Mutating a minibinder against a Microbacterium ribonuclease inhibitor

Our target is a ribonuclease inhibitor from Microbacterium: MSDDRRTPRVIEIAGDRIRDIPTLYIELDRALMRGVDWRLGESLDALNDALYGGFGTIEGDEPVTLVWHDFAASAAALGVETTREWLRRRLGDERYAQDRLVADLAALDAGTGMTYLDRVVEVIESHPNIALDRR

Our starting minibinder is: MVRVEDRIIAGNPVRIIYRPDGRVRVLVDRDGEKYLIAFLPPDPDTVEELIKLKLEDLFSLSNL

Every structure and binding effect here is a prediction from computer-built interfaces, and none has been measured.

We begin with L27P and L36P, in the binder's third and fourth strands. Once they are introduced, the predicted interaction weakens. Neither version settles into a reliable pose on the target, so we have no contacts to read. Proline lacks the backbone NH that strands use for pairing, which may explain the loss.

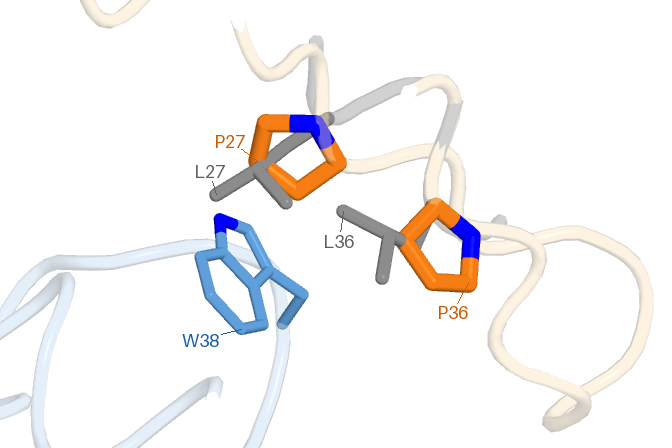
L27P and L36P near target W38, with the old binder laid onto the new pose; old side chains are gray, new ones orange and target residues blue. Each close-up shows one of several predicted models, with close polar atoms joined by dashes; the discussion ignores those that don't recur across predictions.

Given D57E, in the binder's helix, the mutant is expected to roughly equal the parent sequence. The acid grows by one methylene, the pose remains uncertain, and we keep D57.

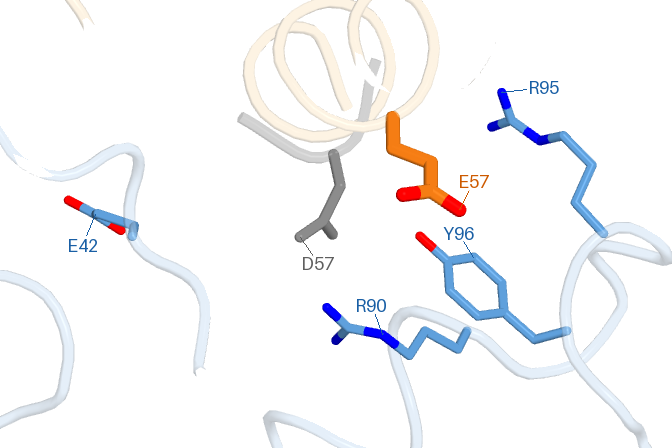
D57E with target E42, R90, R95 and Y96.

If L61R were made, further along that helix, predicted binding would be about the same. Trading a hydrophobic side chain for a positive one brings no dependable pose, so L61 stays.

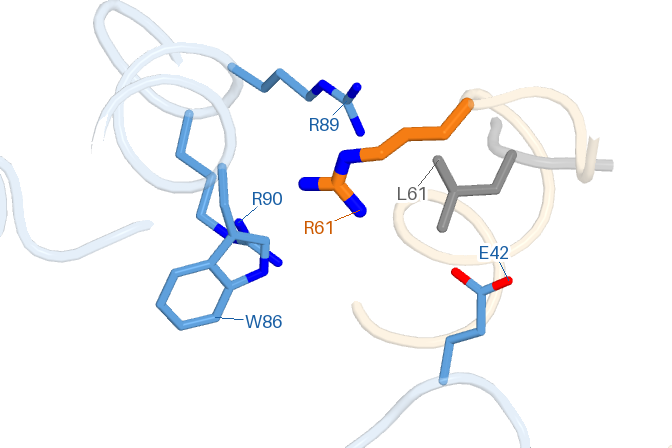
L61R with target E42, W86, R89 and R90.

Now take R25E and L27M, both in the third strand. Predicted affinity is compromised. One reverses a charge and the other adds flexibility, but without a trustworthy pose, contacts cannot tell us which matters.

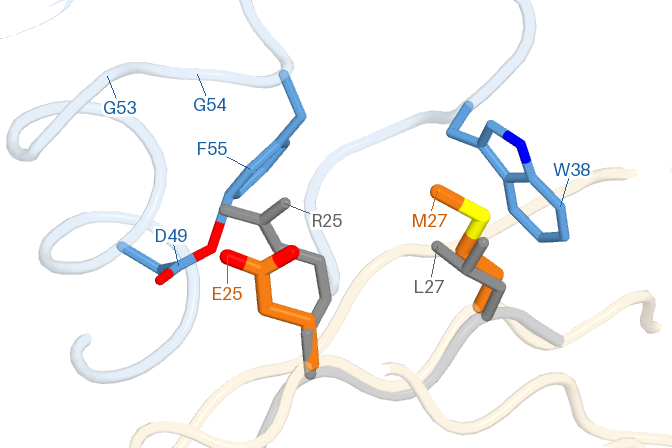
R25E and L27M with target W38, D49 and F55.

Introducing K34V, in the fourth strand, together with L61R is predicted to lower binding. Since L61R alone changes little, suspicion falls on losing the lysine, although the binder's placement is still unresolved.

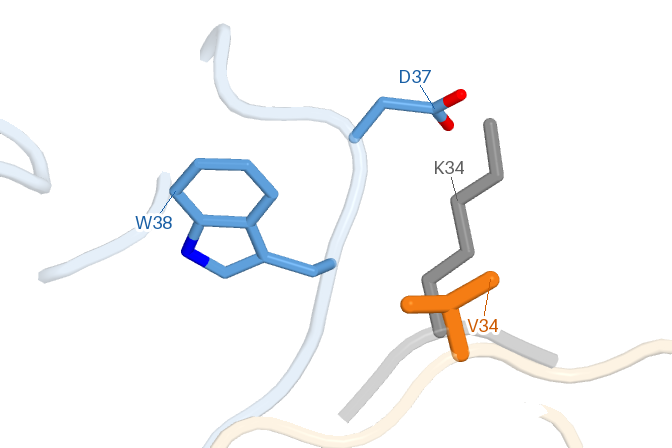
K34V with target D37 and W38.

The pairing of F39I, in a loop, with D57Y, in the helix, is expected to impair binding. One site loses an aromatic ring and the other gains one. Again the pose is too uncertain to explain the result, and the starting design remains our parent sequence.

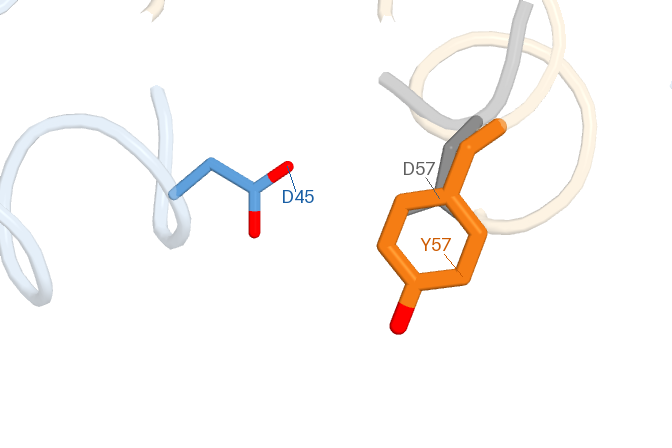
D57Y near target D45, with the old binder laid onto the new pose.

Once D21I, in a loop, and L36D are introduced, the modelled interaction weakens. Aspartate is a poor strand former and is costly to bury, so position 36 is a plausible cause, but we have no firm contacts to check.

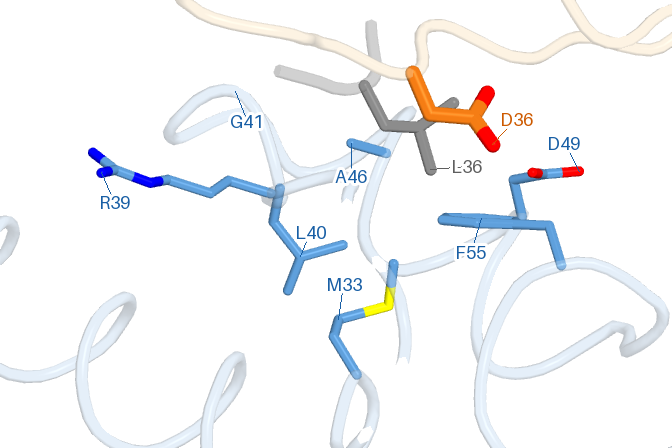
L36D with target M33, L40, A46, D49 and F55.

Given E33W in the fourth strand and L58H in the helix, the mutant is expected to about match the parent sequence. The new rings leave the binder's placement in doubt, and neither is kept.

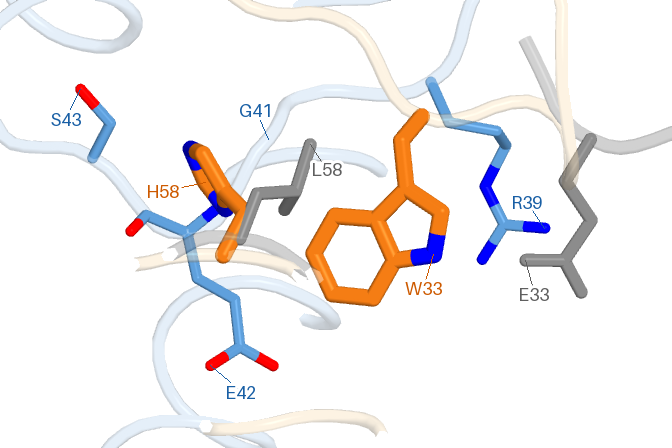
E33W and L58H with target R39, G41, E42 and S43.

If L27V and the helix mutation K54Q were made, predicted binding would improve. Now we have a credible pose. The binder's V27 rests against the target's W38, while Q54 just grazes the target's S43. Valine favors strands and offers a compact hydrophobic surface to the tryptophan ring, though removing the lysine's charge could matter too. We carry both into the new parent sequence.

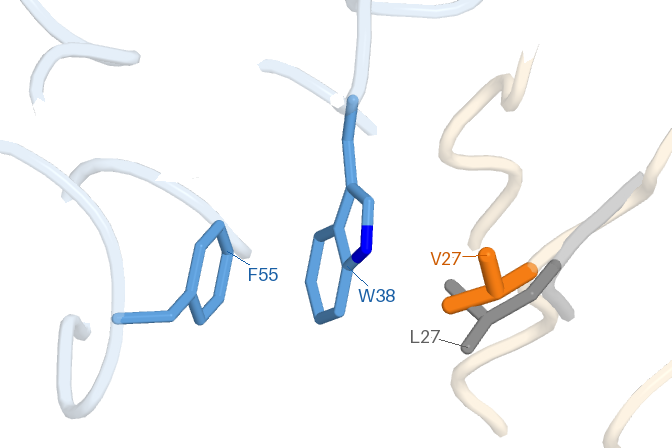
L27V with target W38 and F55.

Next come R25E and F39H. Predicted affinity is essentially unaltered. The binder's R25 forms a salt bridge with the target's D49 and lies against its F55, whereas E25 keeps touching F55 but puts like charges together. H39 leans on target D49, where F39 only brushes target D45.

Why might that repulsion be tolerated? The binder's R19 also loses its bridge to D49, but its R23 forms one and bonds to the backbone of target G53, so a neighboring arginine may compensate. The parent sequence stands.

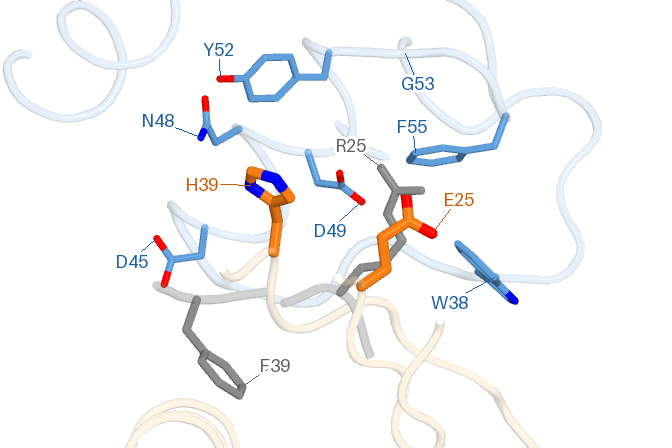
R25E and F39H with target W38, D45, D49 and F55.

Introducing Y35W, in the fourth strand, is predicted to raise binding. Both rings lie against the target's R39, and the larger indole plausibly gives that arginine a broader surface to rest on. The binder's L36 loses contact with target L40, yet the mutant comes out ahead. This gain belongs to a single mutation, and we keep W35.

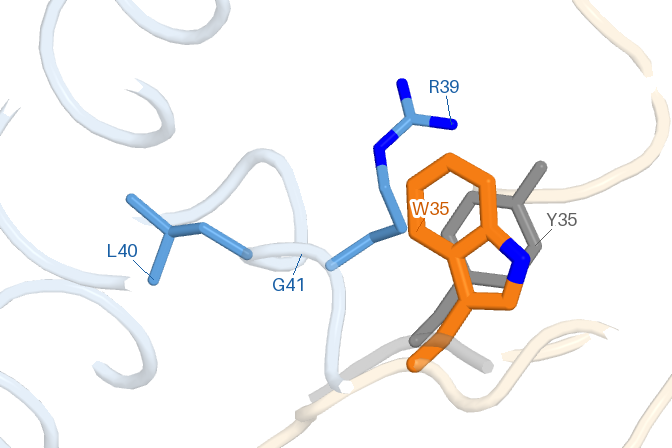
Y35W with target R39, L40 and G41.

Making L50K and E56H, both in the helix, is predicted to improve binding. Position 50 has no consistent target contact either way. At 56, we give up a salt bridge to the target's R95 for a ring that nestles against R95 and Y96, and the binder's L61 gains contact with target R90. That fit may be worth more than an exposed charge pair, though K50 could help indirectly. Both go forward.

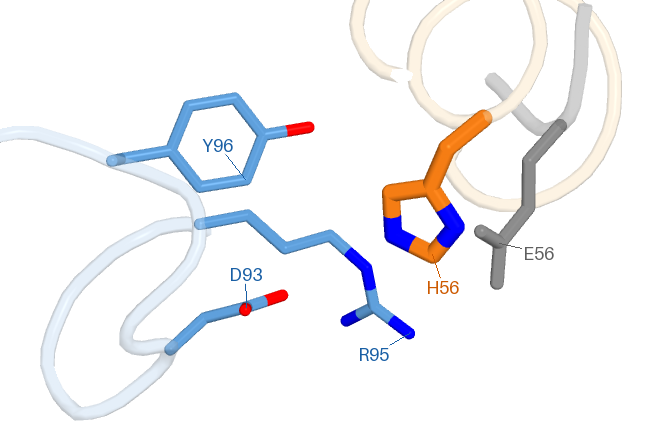
E56H with target D93, R95 and Y96.

Once L53K and D57L are introduced in the helix, the predicted interaction weakens sharply. The binder's L53 sits against the target's R95 and Y96. K53 bonds to the R95 backbone, but loses Y96 and brings a positive charge beside an arginine. L57 still touches Y96, but cannot make the aspartate's hydrogen bond to it or its salt bridge to target R90. Either loss could be costly, and we keep neither mutation.

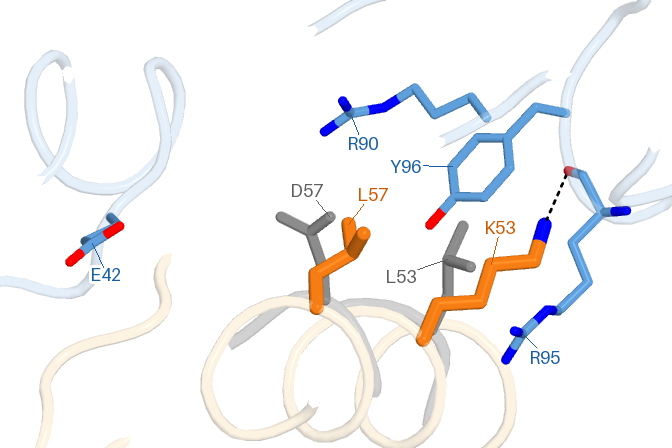
L53K and D57L with target E42, R90, R95 and Y96.

Given D57Y and L58Q, the mutant is expected to surpass the parent sequence. Y57 gives up the salt bridge to target R90, but lies against the target's E42, W86 and R90, hydrogen bonds to E42, and bonds to Y96 through its own backbone. Q58 preserves the leucine's contacts with target G41 and E42 and adds a hydrogen bond to the E42 backbone. Elsewhere, the binder's K34 gains a salt bridge to target D37.

Both new side chains combine close contact with hydrogen bonding, which may explain the gain, and both are kept. Remember that D57Y fared worse alongside F39I in the starting design, so its value seems to depend on its surroundings.

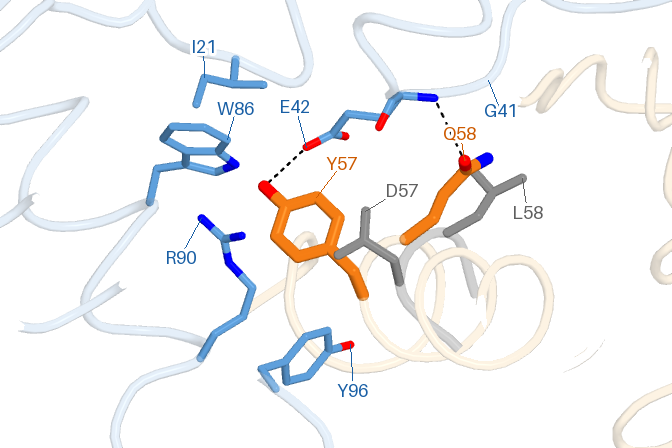
D57Y and L58Q with target G41, E42, W86, R90 and Y96.

If D21L and L53W were made, modelled binding would be severely compromised. The binder's D21 only skims target Y52, and L21 has no lasting contact. W53 keeps touching target R95 but loses both its contact and its backbone hydrogen bond with Y96. The binder's H56 also lets go of target D93 and R95. Tryptophan may simply be too bulky here, dislodging its neighbor. We stay with the parent sequence.

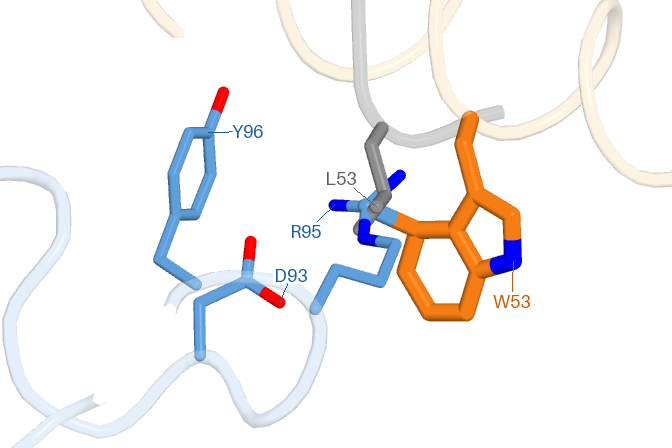
L53W with target D93, R95 and Y96.

Consider E33D with H56Y. Predicted affinity is compromised. The shorter acid at 33 retains the salt bridge to target R39, so the more visible change is at 56. Histidine hydrogen bonds to the target's D93 and R95 and fits against R95 and Y96, while tyrosine hardly reaches R95. The binder's Y57 also swaps its hydrogen bond from target E42 to D93. The smaller ring, with its polar nitrogens, appears to suit this loop better, and the pair is dropped.

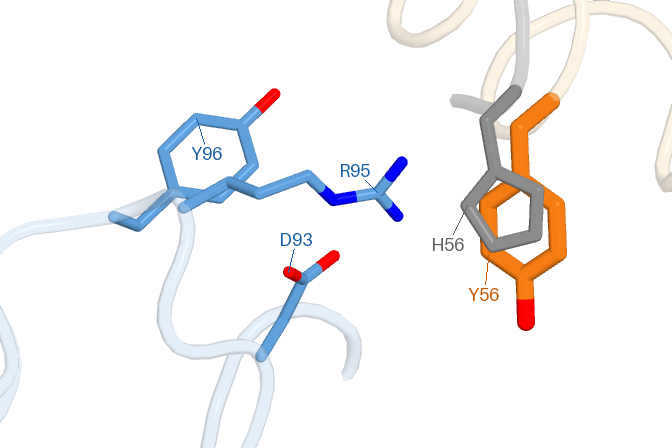
H56Y with target D93, R95 and Y96.

Introducing Q54R and Q58K is predicted to lower binding greatly. In the parent sequence, both glutamines hydrogen bond to the backbone of the target's E42. R54 instead forms a salt bridge with target D45, K58 makes only glancing contact with E42, and the binder's Y57 loses its hold on E42. Positive charges look attractive beside these acids, but the neutral amides seem to fit better, so we retain them.

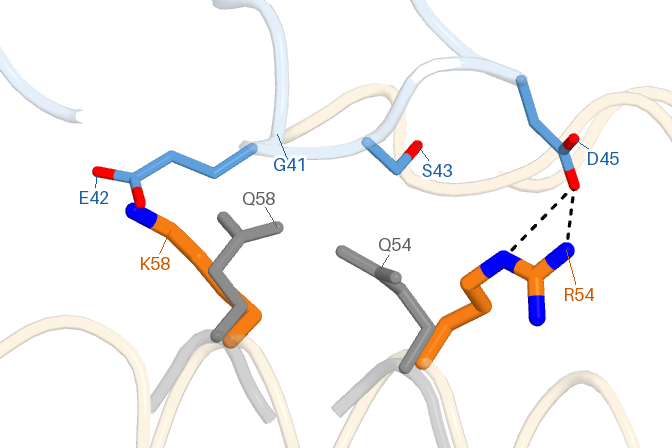
Q54R and Q58K with target G41, E42, S43 and D45.

Combining F39L with Q58E is expected to impair binding badly. Either residue at binder position 39 scarcely meets target D45. E58 leaves the target's G41 and E42 for S43 and a salt bridge with R90, and the binder's Q54 loses its bond to the E42 backbone as well. Glutamate has nearly the shape of glutamine but cannot donate a side-chain hydrogen bond, and E42 may repel it. Neither mutation is kept.

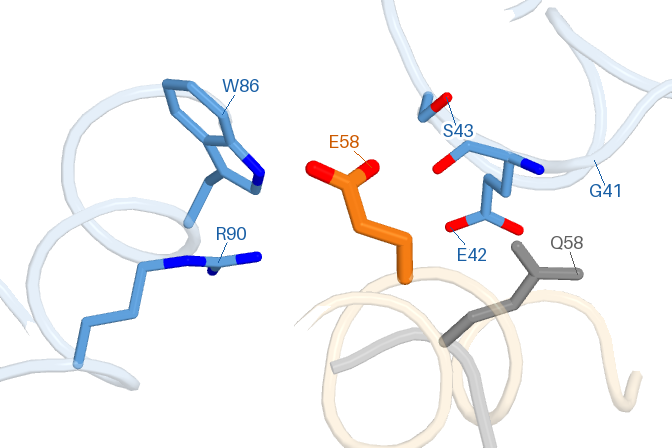
Q58E with target G41, E42, S43, W86 and R90.

Once I37M, in a loop, and Y57F are introduced, the computed interaction weakens. The binder's I37 lightly touches target G41, S43 and A46, and M37 retains only the brush with A46. F57 still lies against the target's W86 and R90, but loses the hydrogen bonds to E42 and Y96, and the binder's S62 also loses its bond to E42. The missing hydroxyl is a likely cause, though M37 may contribute. The parent sequence holds.

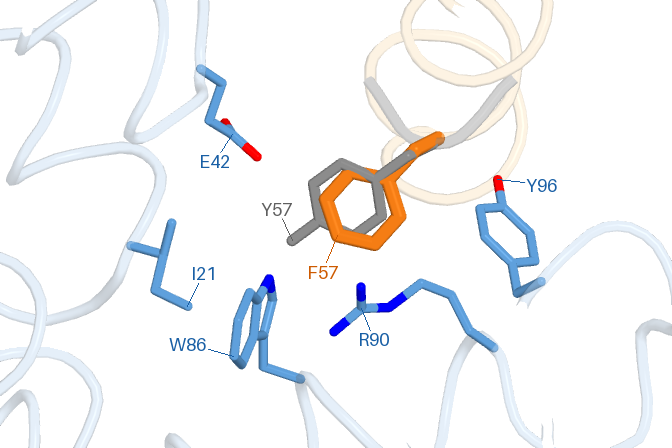
Y57F with target E42, W86, R90 and Y96.

The best design overall carries L27V, Y35W, L50K, K54Q, E56H, D57Y and L58Q. It has a confidently modelled interface and is predicted to bind far better than the starting design.

Its sequence is: MVRVEDRIIAGNPVRIIYRPDGRVRVVVDRDGEKWLIAFLPPDPDTVEEKIKLQLHYQFSLSNL

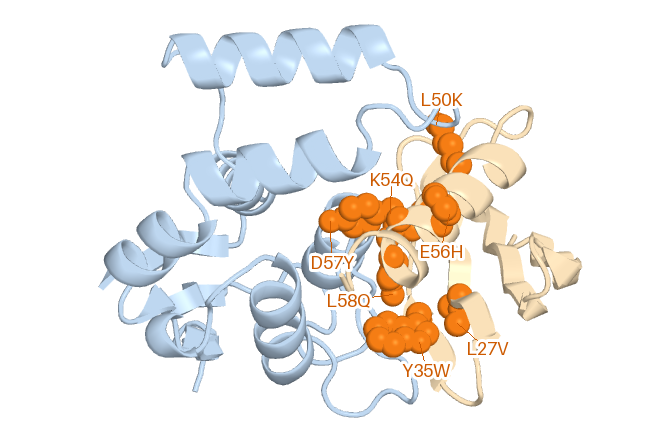
The whole final complex, with the target pale blue, the binder pale orange and the side chains that differ from the start as orange spheres.

So what does this target want? On the binder's strands, the predictions favor an edge that pairs with the target's loop, with K34 and L36 making backbone hydrogen bonds to target R39 and L36 also to G41. They favor a small hydrophobic residue at 27 against target W38, a large aromatic at 35 against R39, and leucine at 36 among M33, W38, A46 and F55. Binder R25, E33 and K34 pair with target D49, R39 and D37, although R25 appears replaceable.

On the helix, the predictions favor leucine at 53 and histidine at 56 against the target's R95 and Y96, with leucine at 61 also meeting Y96. They favor tyrosine at 57, reaching target W86, R90 and E42, and neutral glutamines at 54 and 58 for the E42 backbone.

Most of these mutations come in pairs, so individual assignments are inferences. With that caution, the predictions argue against proline in the strands, an acid at 36, lysine or tryptophan at 53, tyrosine at 56, a purely hydrophobic residue at 57, and trading those glutamines for charges, even when a new salt bridge is on offer.